# Designing an antibody Fv against acyl-CoA-binding domain-containing protein 5-like

The target, acyl-CoA-binding domain-containing protein 5-like from Eumetazoa: MPNLLSHPGSFQPTNEMMLKFYGFYKQATEGPCKLSRPGFWDPIGRYKWDAWSSLGDMTKEEAMIAYVEEIKKFIYLVDLVYL

The starting heavy (HC) and light (LC) chains, each numbered sequentially: VH: QVQLVQSGAEVKKPGSSVKVSCKASGGASSSDGQGWVRQAPGQGLEWVGSVSRVFDTANYARKFQGRVTITADKSSNIAYMELTSLRFEDTAVYYCARDHITKTKDDDDEEEDYETVWGQGTTVTVSS VL: QSALTQPPSASGSPGQSVTISCTGTYNNGVKIKDVSWYQQHAGKVPKLMIFEDDKRASGVPDRFSGSKSGNTASLTVSGLQAEDEADYYCSSEIANRFELVFGGGTKLTVL

The predicted pose of the binder on its target:
Amino acid sequence: MPNLLSHPGSFQPTNEMMLKFYGFYKQATEGPCKLSRPGFWDPIGRYKWDAWSSLGDMTKEEAMIAYVEEIKKFIYLVDLVYL
Amino acid sequence: QVQLVQSGAEVKKPGSSVKVSCKASGGASSSDGQGWVRQAPGQGLEWVGSVSRVFDTANYARKFQGRVTITADKSSNIAYMELTSLRFEDTAVYYCARDHITKTKDDDDEEEDYETVWGQGTTVTVSS
Amino acid sequence: QSALTQPPSASGSPGQSVTISCTGTYNNGVKIKDVSWYQQHAGKVPKLMIFEDDKRASGVPDRFSGSKSGNTASLTVSGLQAEDEADYYCSSEIANRFELVFGGGTKLTVL
Repeated sequence: MPNLLSHPGSFQPTNEMMLKFYGFYKQATEGPCKLSRPGFWDPIGRYKWDAWSSLGDMTKEEAMIAYVEEIKKFIYLVDLVYL
Repeated sequence: QVQLVQSGAEVKKPGSSVKVSCKASGGASSSDGQGWVRQAPGQGLEWVGSVSRVFDTANYARKFQGRVTITADKSSNIAYMELTSLRFEDTAVYYCARDHITKTKDDDDEEEDYETVWGQGTTVTVSS
Repeated sequence: QSALTQPPSASGSPGQSVTISCTGTYNNGVKIKDVSWYQQHAGKVPKLMIFEDDKRASGVPDRFSGSKSGNTASLTVSGLQAEDEADYYCSSEIANRFELVFGGGTKLTVL
């Protein structure tokens, strides 16, 4: 759920959190990463690959649960910061 | 043998735009990513941005955000860098750069035969 | 201002060793990652010498070596030769910004 809130001073996910969302989503939908690691001149691709590839043999079901739990943490954190 | 050939030199006025092309040819292996680096006269190397063909995204150095667009044509071996709202300080040689992995006599885990392939450079001069 | 600090110059005599440093200093807390070193002779395109902190690129002599300790990377050139006279640039990824950055460069003179 990218960018759920858009108002002055809204809390946005860090790049680290966004990479976690991406990795879990890819694992949940496509399973373990089978792509080769992107080259040096593709820094954003290397970070995305690392986030997905690091999940190893995590099952699609486990990844979906992890994805949902990570989103819940972000939503709860936003509520705490902007109360 | 991978080669990167860039479009020719450009002379531009302040406030205009320039679009530099970079065509890859030759070679059996190349990365999905390609970077752009510039070098102003007498100055050092400065990363402008990169494009990822696998992830279909581009990212840019902060100082160029909003003025640069880097693209790659998936049906050809040509990448582009467009820089808008040109200033005198944008006068530089602009290089494209790409990974090249040479797997001559090794197993799949070896990256010792790794190099960067550079284009010849495109001189962009911003002058009134 | 670069997030990577290099000395502006370095020098040595033929046969000696010289070490060039590259330190992450921009916005305190910049952590260098996947450091590369490039050699550039006057009027030429850059050439990759070292990648991933300490691995030599294709065709690079073993007298060029890289290392990293803490937030400082080093390029050591041993057995200096006249042909080593060039500008040397480090580069690194910047954590959490998907960016690459170059150091300001070091002019190596062989005396």

All structures and changes in binding here are computed predictions, not measurements.

## CDR-L3 and the contacts around Phe40 and Trp41

The first mutant is LC R97N, where the arginine only grazes the target's Asn15. Predicted binding is about the same, so the starting design stays. Asn97 makes no lasting contact, which suggests the arginine contributes little.

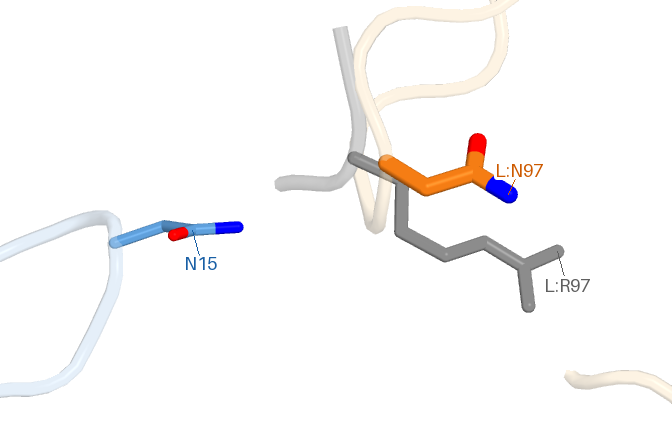
LC R97N near the target's Asn15, with the old side chain gray, the new one orange and target residues blue. Dashes in these pictures mark polar contacts in a single prediction; some don't hold up in repeat predictions, and the text doesn't count them.

Next come HC F55W, HC T116V and LC L100I together. Phe55 lies against the target's Tyr22, Gly45 and Lys48, Thr116 touches and hydrogen-bonds to its Trp41, and Leu100 meets its Phe40, Trp41 and Pro43. The prediction hardly moves, and none is kept. These conservative replacements retain their packing partners, though Val116 cannot make the hydrogen bond.

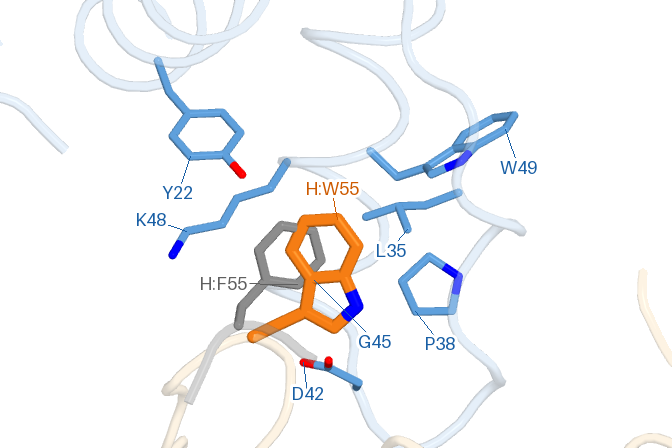
HC F55W among target residues including Tyr22, Gly45 and Lys48.

LC I94V shortens a side chain that just brushes the target's Tyr47. No real change in binding is predicted, and Ile94 stays. Valine makes the same marginal contact, so the missing methyl group probably matters little.

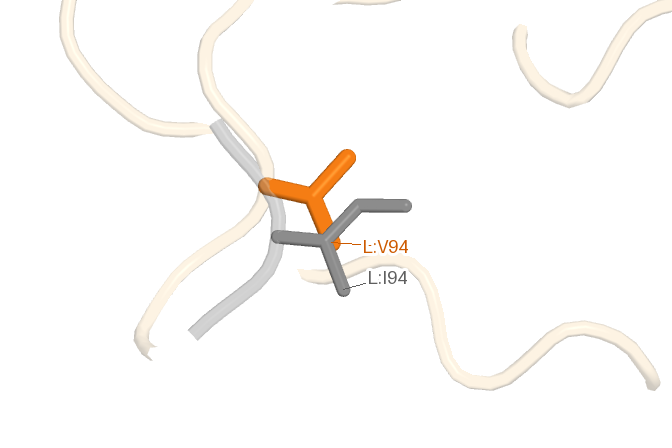
LC I94V, with no target residue close enough to be drawn.

Another mutant combines HC Y114S, LC D34E and LC S91Y. Tyr114 hydrogen-bonds to the backbone of the target's Phe40, Ser91 skims that residue, and Asp34 forms a salt bridge with the target's Arg46. The combination is predicted to bind worse and is dropped. Glu34 reaches the target's Arg37 as well as Arg46, and Tyr91 meets Phe40 and Trp41, but Ser114 loses its hold, as does the hydrogen bond from HC Thr116 to Trp41. Lost hydrogen bonds or crowding could be responsible.

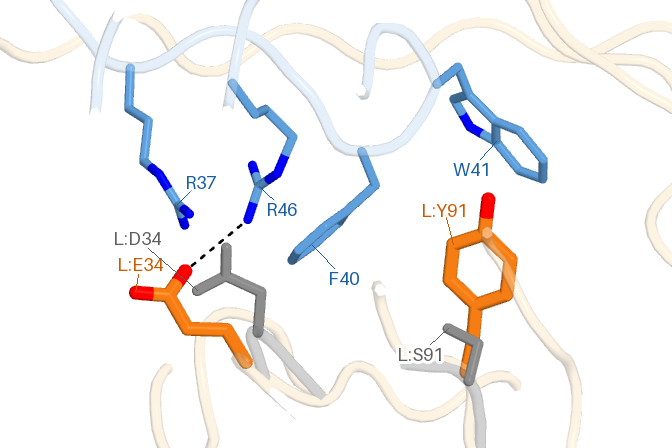
LC D34E and S91Y by the target's Arg37, Phe40, Trp41 and Arg46, with the old binder laid onto the new pose.

LC E93L removes a glutamate that forms a salt bridge with the target's Arg46. This mutant is predicted to bind better and becomes the best design so far. Leu93 nestles against the target's Phe40, Pro43, Arg46 and Tyr47, while LC Lys33 gains contact with Tyr47 and LC Glu52 pairs with Arg37. The site is largely nonpolar, so leucine probably suits it better than a partly buried charge, especially as Arg46 has other acidic partners in LC Asp34 and Glu52.

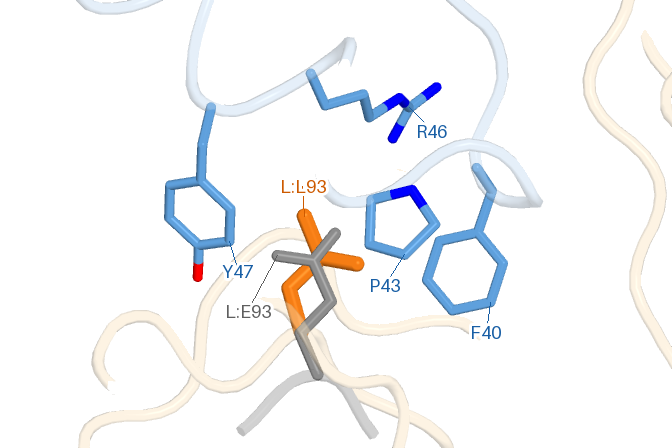
LC E93L beside the target's Phe40, Pro43, Arg46 and Tyr47.

On that background, LC N96Q, R97K and L100E go in together. Asn96 hydrogen-bonds through its backbone to the target's Asn15, Arg97 is at that residue's fringe, and Leu100 rests on the target's Phe40, Trp41 and Pro43. Predicted binding is worse, so all are discarded. Each keeps its partners, although HC Trp47 loses touch with Trp41. A carboxylate among nonpolar rings makes Glu100 the likeliest culprit, but it is not tested alone.

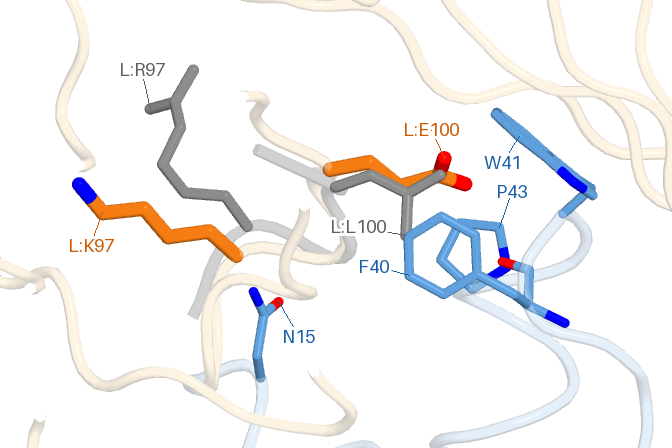
LC L100E and R97K with the target's Asn15, Phe40, Trp41 and Pro43.

## CDR-L1

LC K33V replaces a lysine that lies along the target's Tyr47 and forms a salt bridge with its Asp50, while sitting near the like-charged Arg37. The mutant is predicted to bind worse, and Lys33 stays. Valine scarcely reaches Tyr47 and cannot pair with Asp50, and the bridge from LC Glu52 to Arg37 also disappears. Lysine's reach and charge apparently outweigh any repulsion.

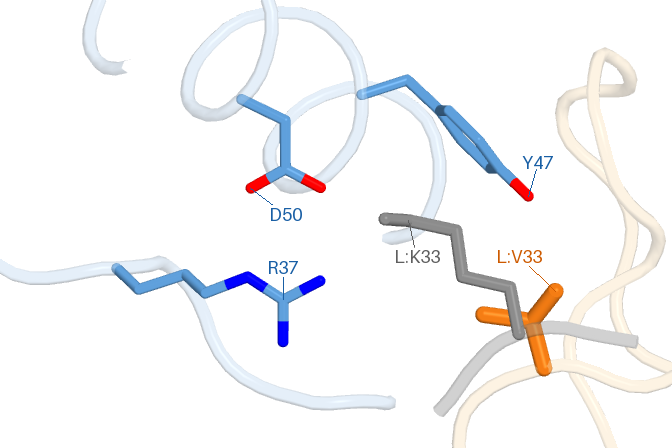
LC K33V near the target's Arg37, Tyr47 and Asp50.

With LC S36I, a serine at the edge of the target's Phe40 becomes larger and nonpolar. Binding is predicted to be essentially unchanged, and the mutation is left out. Ile36 does press against Phe40, but the loss of LC Glu52's salt bridge to Arg37 may cancel the gain.

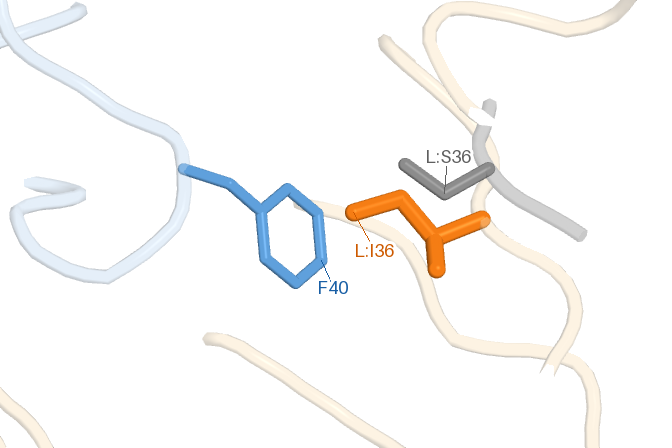
LC S36I next to the target's Phe40.

## The heavy-chain loops and their light-chain neighbors

HC D32Y, HC F55W and LC A95G arrive as a set. Asp32 has no stable target contact, Phe55 now leans on the target's Gly45 and Lys48, and Ala95 touches its Tyr47 and hydrogen-bonds to it through the backbone. The set is predicted to bind better, making it the best design so far. Tyr32 remains uninvolved, Trp55 keeps the same partners, and Gly95 adds a backbone hydrogen bond to the target's Asn15. That bond may help, but no mutation can be credited individually, and F55W was also in an earlier neutral combination.

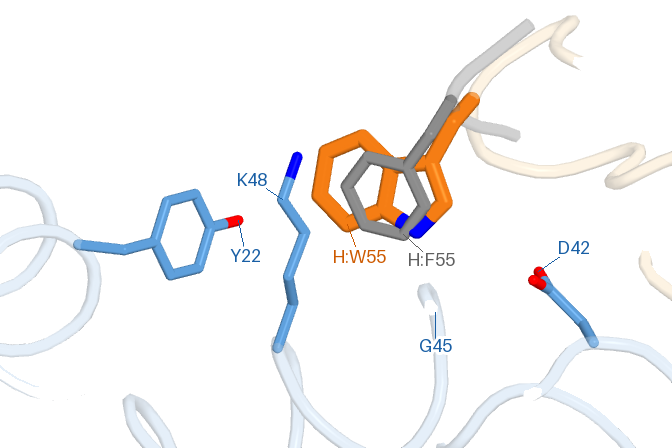
HC F55W with the target's Tyr22, Asp42, Gly45 and Lys48.

HC D99W changes a CDR-H3 aspartate that sits against the target's Gly39 and hydrogen-bonds to the backbone of its Phe40. The mutant is predicted to bind far worse, so Asp99 stays. Tryptophan touches Gly39, Phe40 and Trp41, but the hydrogen bond is gone, as is the one from LC Gly95 to Asn15. This spot seems to need a compact group that can satisfy the target's backbone.

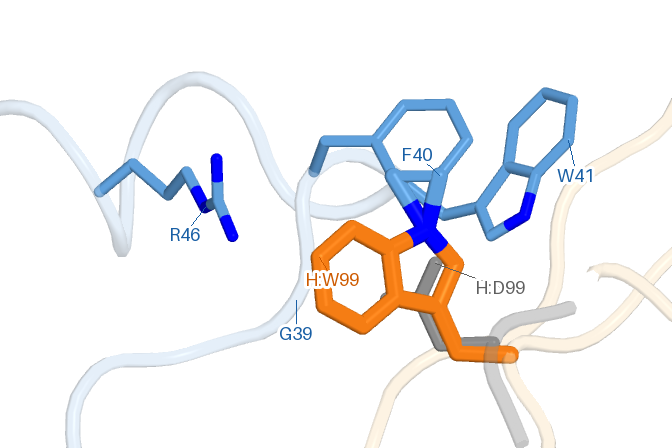
HC D99W by the target's Gly39, Phe40, Trp41 and Arg46.

LC S91F enlarges a serine that now contacts the target's Phe40. Predicted binding gets worse, and the serine is retained. Phe91 reaches both Phe40 and Trp41, yet LC Gly95 loses its bond to Asn15. The ring may nudge the target out of position, which would also fit the earlier mutant containing Tyr91.

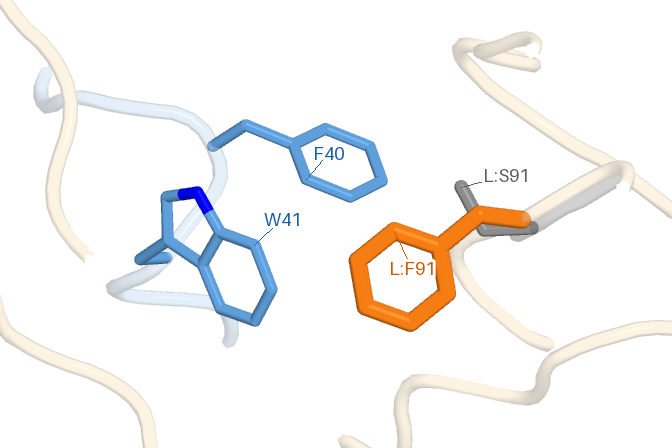
LC S91F against the target's Phe40 and Trp41.

HC V54I alters a CDR-H2 residue with no consistent target contact. The prediction stays level and the mutation is not adopted. Isoleucine is no more engaged than valine, which likely explains the indifference.

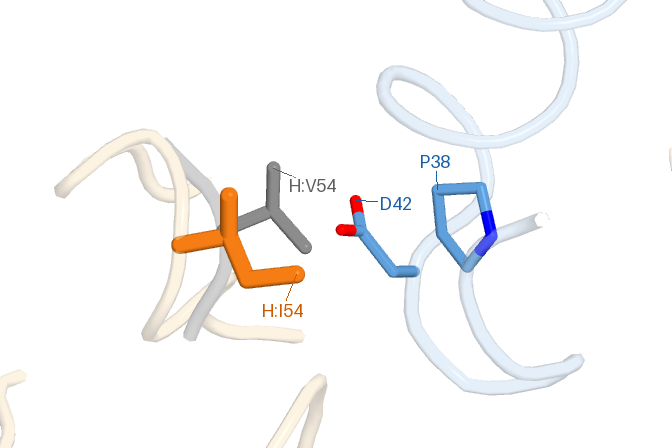
HC V54I near the target's Pro38 and Asp42.

## The pocket around Trp41

HC G35N is tried with HC T116V and LC L100I. Gly35 lightly contacts the target's Trp41, Thr116 sits against it, and Leu100 touches both Trp41 and Phe40. This mutant is predicted to bind worse and is set aside. All the new side chains meet Trp41, and Ile100 also reaches Pro43, but HC Ala97 loses Trp41 and LC Ser91 loses Phe40. Since T116V and L100I appeared in a neutral combination, suspicion falls on Asn35 intruding into the pocket, though the backgrounds differ.

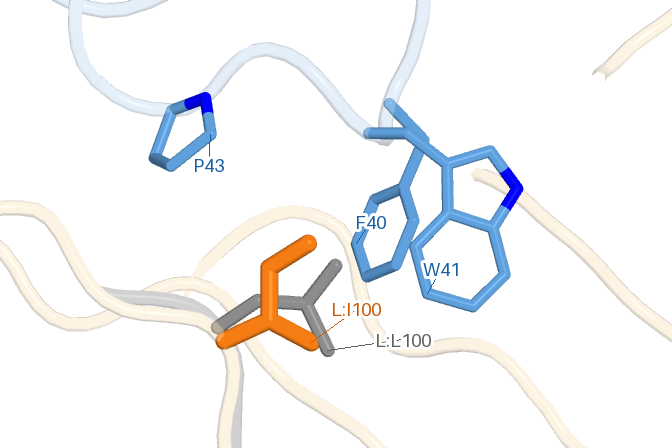
LC L100I with the target's Phe40, Trp41 and Pro43.

The next mutant carries HC G35M, HC A97L and LC G95D. Gly35 borders the target's Trp41 and Ala97 rests against it, while Gly95 makes backbone hydrogen bonds to the target's Asn15 and Tyr47. It is predicted to bind far worse and is rejected. The complex cannot be modelled reliably, so there are no new contacts to interpret. Overfilling the pocket is plausible, as is an unwelcome charge at LC 95.

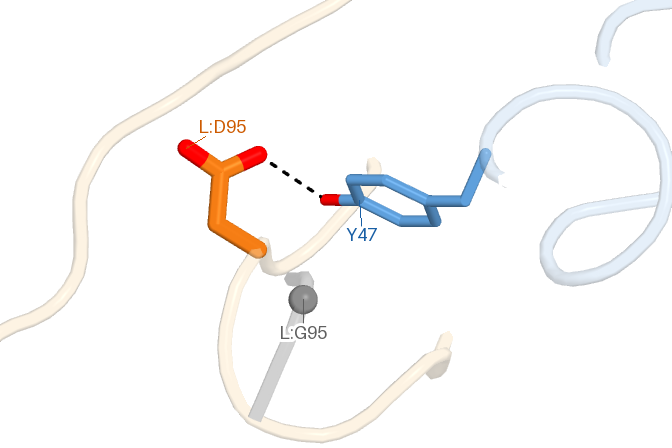
LC G95D near the target's Tyr47, in an uncertain model.

HC A97F alone puts a ring in place of the methyl group that touches the target's Trp41. Binding is again predicted to be worse, and Ala97 stays. Phe97 contacts Phe40 and Trp41, but Trp41 parts from HC Val37 and Trp47 and meets HC Ser50 instead. The added bulk probably shifts it from its seat in the framework.

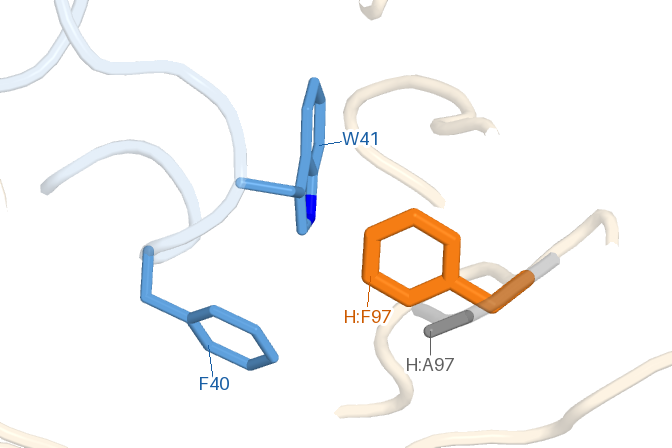
HC A97F beside the target's Phe40 and Trp41.

## CDR-L3 between Asn15 and Tyr47

LC G95L gives a side chain to the glycine whose backbone bonds to the target's Asn15 and Tyr47. The mutant is predicted to bind better and takes over as the best design so far. Leu95 preserves both bonds and fits against Asn15, Tyr47 and the target's Glu16. LC Ile94 gains a backbone bond to Tyr47, while LC Asn96 loses its own to Asn15. Leucine seems to cover surface that glycine leaves bare, and it may also steady the loop.

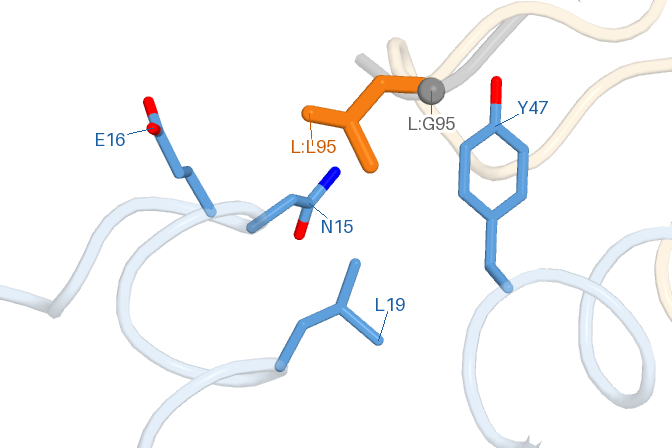
LC G95L among the target's Asn15, Glu16, Leu19 and Tyr47.

LC L95K then swaps that leucine, with its contacts to the target's Asn15, Glu16 and Tyr47, for a long, charged residue. Predicted binding is far worse, so Leu95 remains. Lysine holds on to Tyr47 alone and forms no salt bridge with Glu16. LC Asn96 recovers its bond to Asn15, but this evidently cannot make up for the lost fit and the likely cost of shielding a charge from water.

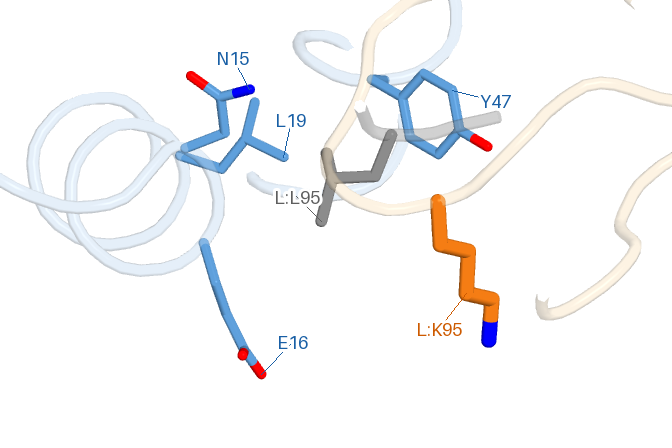
LC L95K with the target's Asn15, Glu16, Leu19 and Tyr47.

## What this target wants from a binder

The best design overall carries HC D32Y, HC F55W, LC E93L and LC A95L, the last reached by way of glycine. Its interface is modelled with confidence, and it is predicted to bind far better than the starting design.

Its sequence: VH: QVQLVQSGAEVKKPGSSVKVSCKASGGASSSYGQGWVRQAPGQGLEWVGSVSRVWDTANYARKFQGRVTITADKSSNIAYMELTSLRFEDTAVYYCARDHITKTKDDDDEEEDYETVWGQGTTVTVSS VL: QSALTQPPSASGSPGQSVTISCTGTYNNGVKIKDVSWYQQHAGKVPKLMIFEDDKRASGVPDRFSGSKSGNTASLTVSGLQAEDEADYYCSSLILNRFELVFGGGTKLTVL

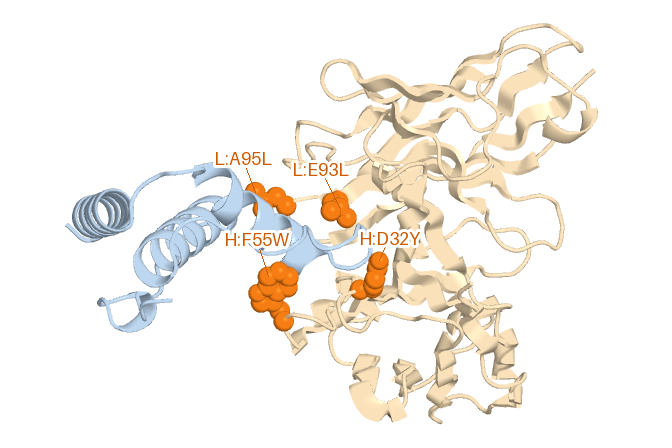
The final complex, with the target pale blue, the binder pale orange and side chains that differ from the start as orange spheres.

The modelled interface centers on the target's Trp41, enclosed by HC Val37, Trp47, Ala97, Thr116 and Trp118 and by LC Leu100 and Phe102. The predictions favor preserving this pocket, with small residues at HC 97, LC 91 and probably HC 35, and a nonpolar one at LC 100. They also favor HC Asp99 for bonding to the target's backbone at Phe40 and Trp41.

The clearest predicted gains come from leucines at LC 93 and 95, which flank the target's Tyr47 alongside the untested LC Phe98. Charge is favored where LC Lys33 reaches the target's Asp50, and LC Asp34 and Glu52 pair with its Arg37 and Arg46 in the final model. The predictions argue against charged side chains at LC 93 and 95, and against large rings crowded around Phe40 and Trp41, even when they add contacts.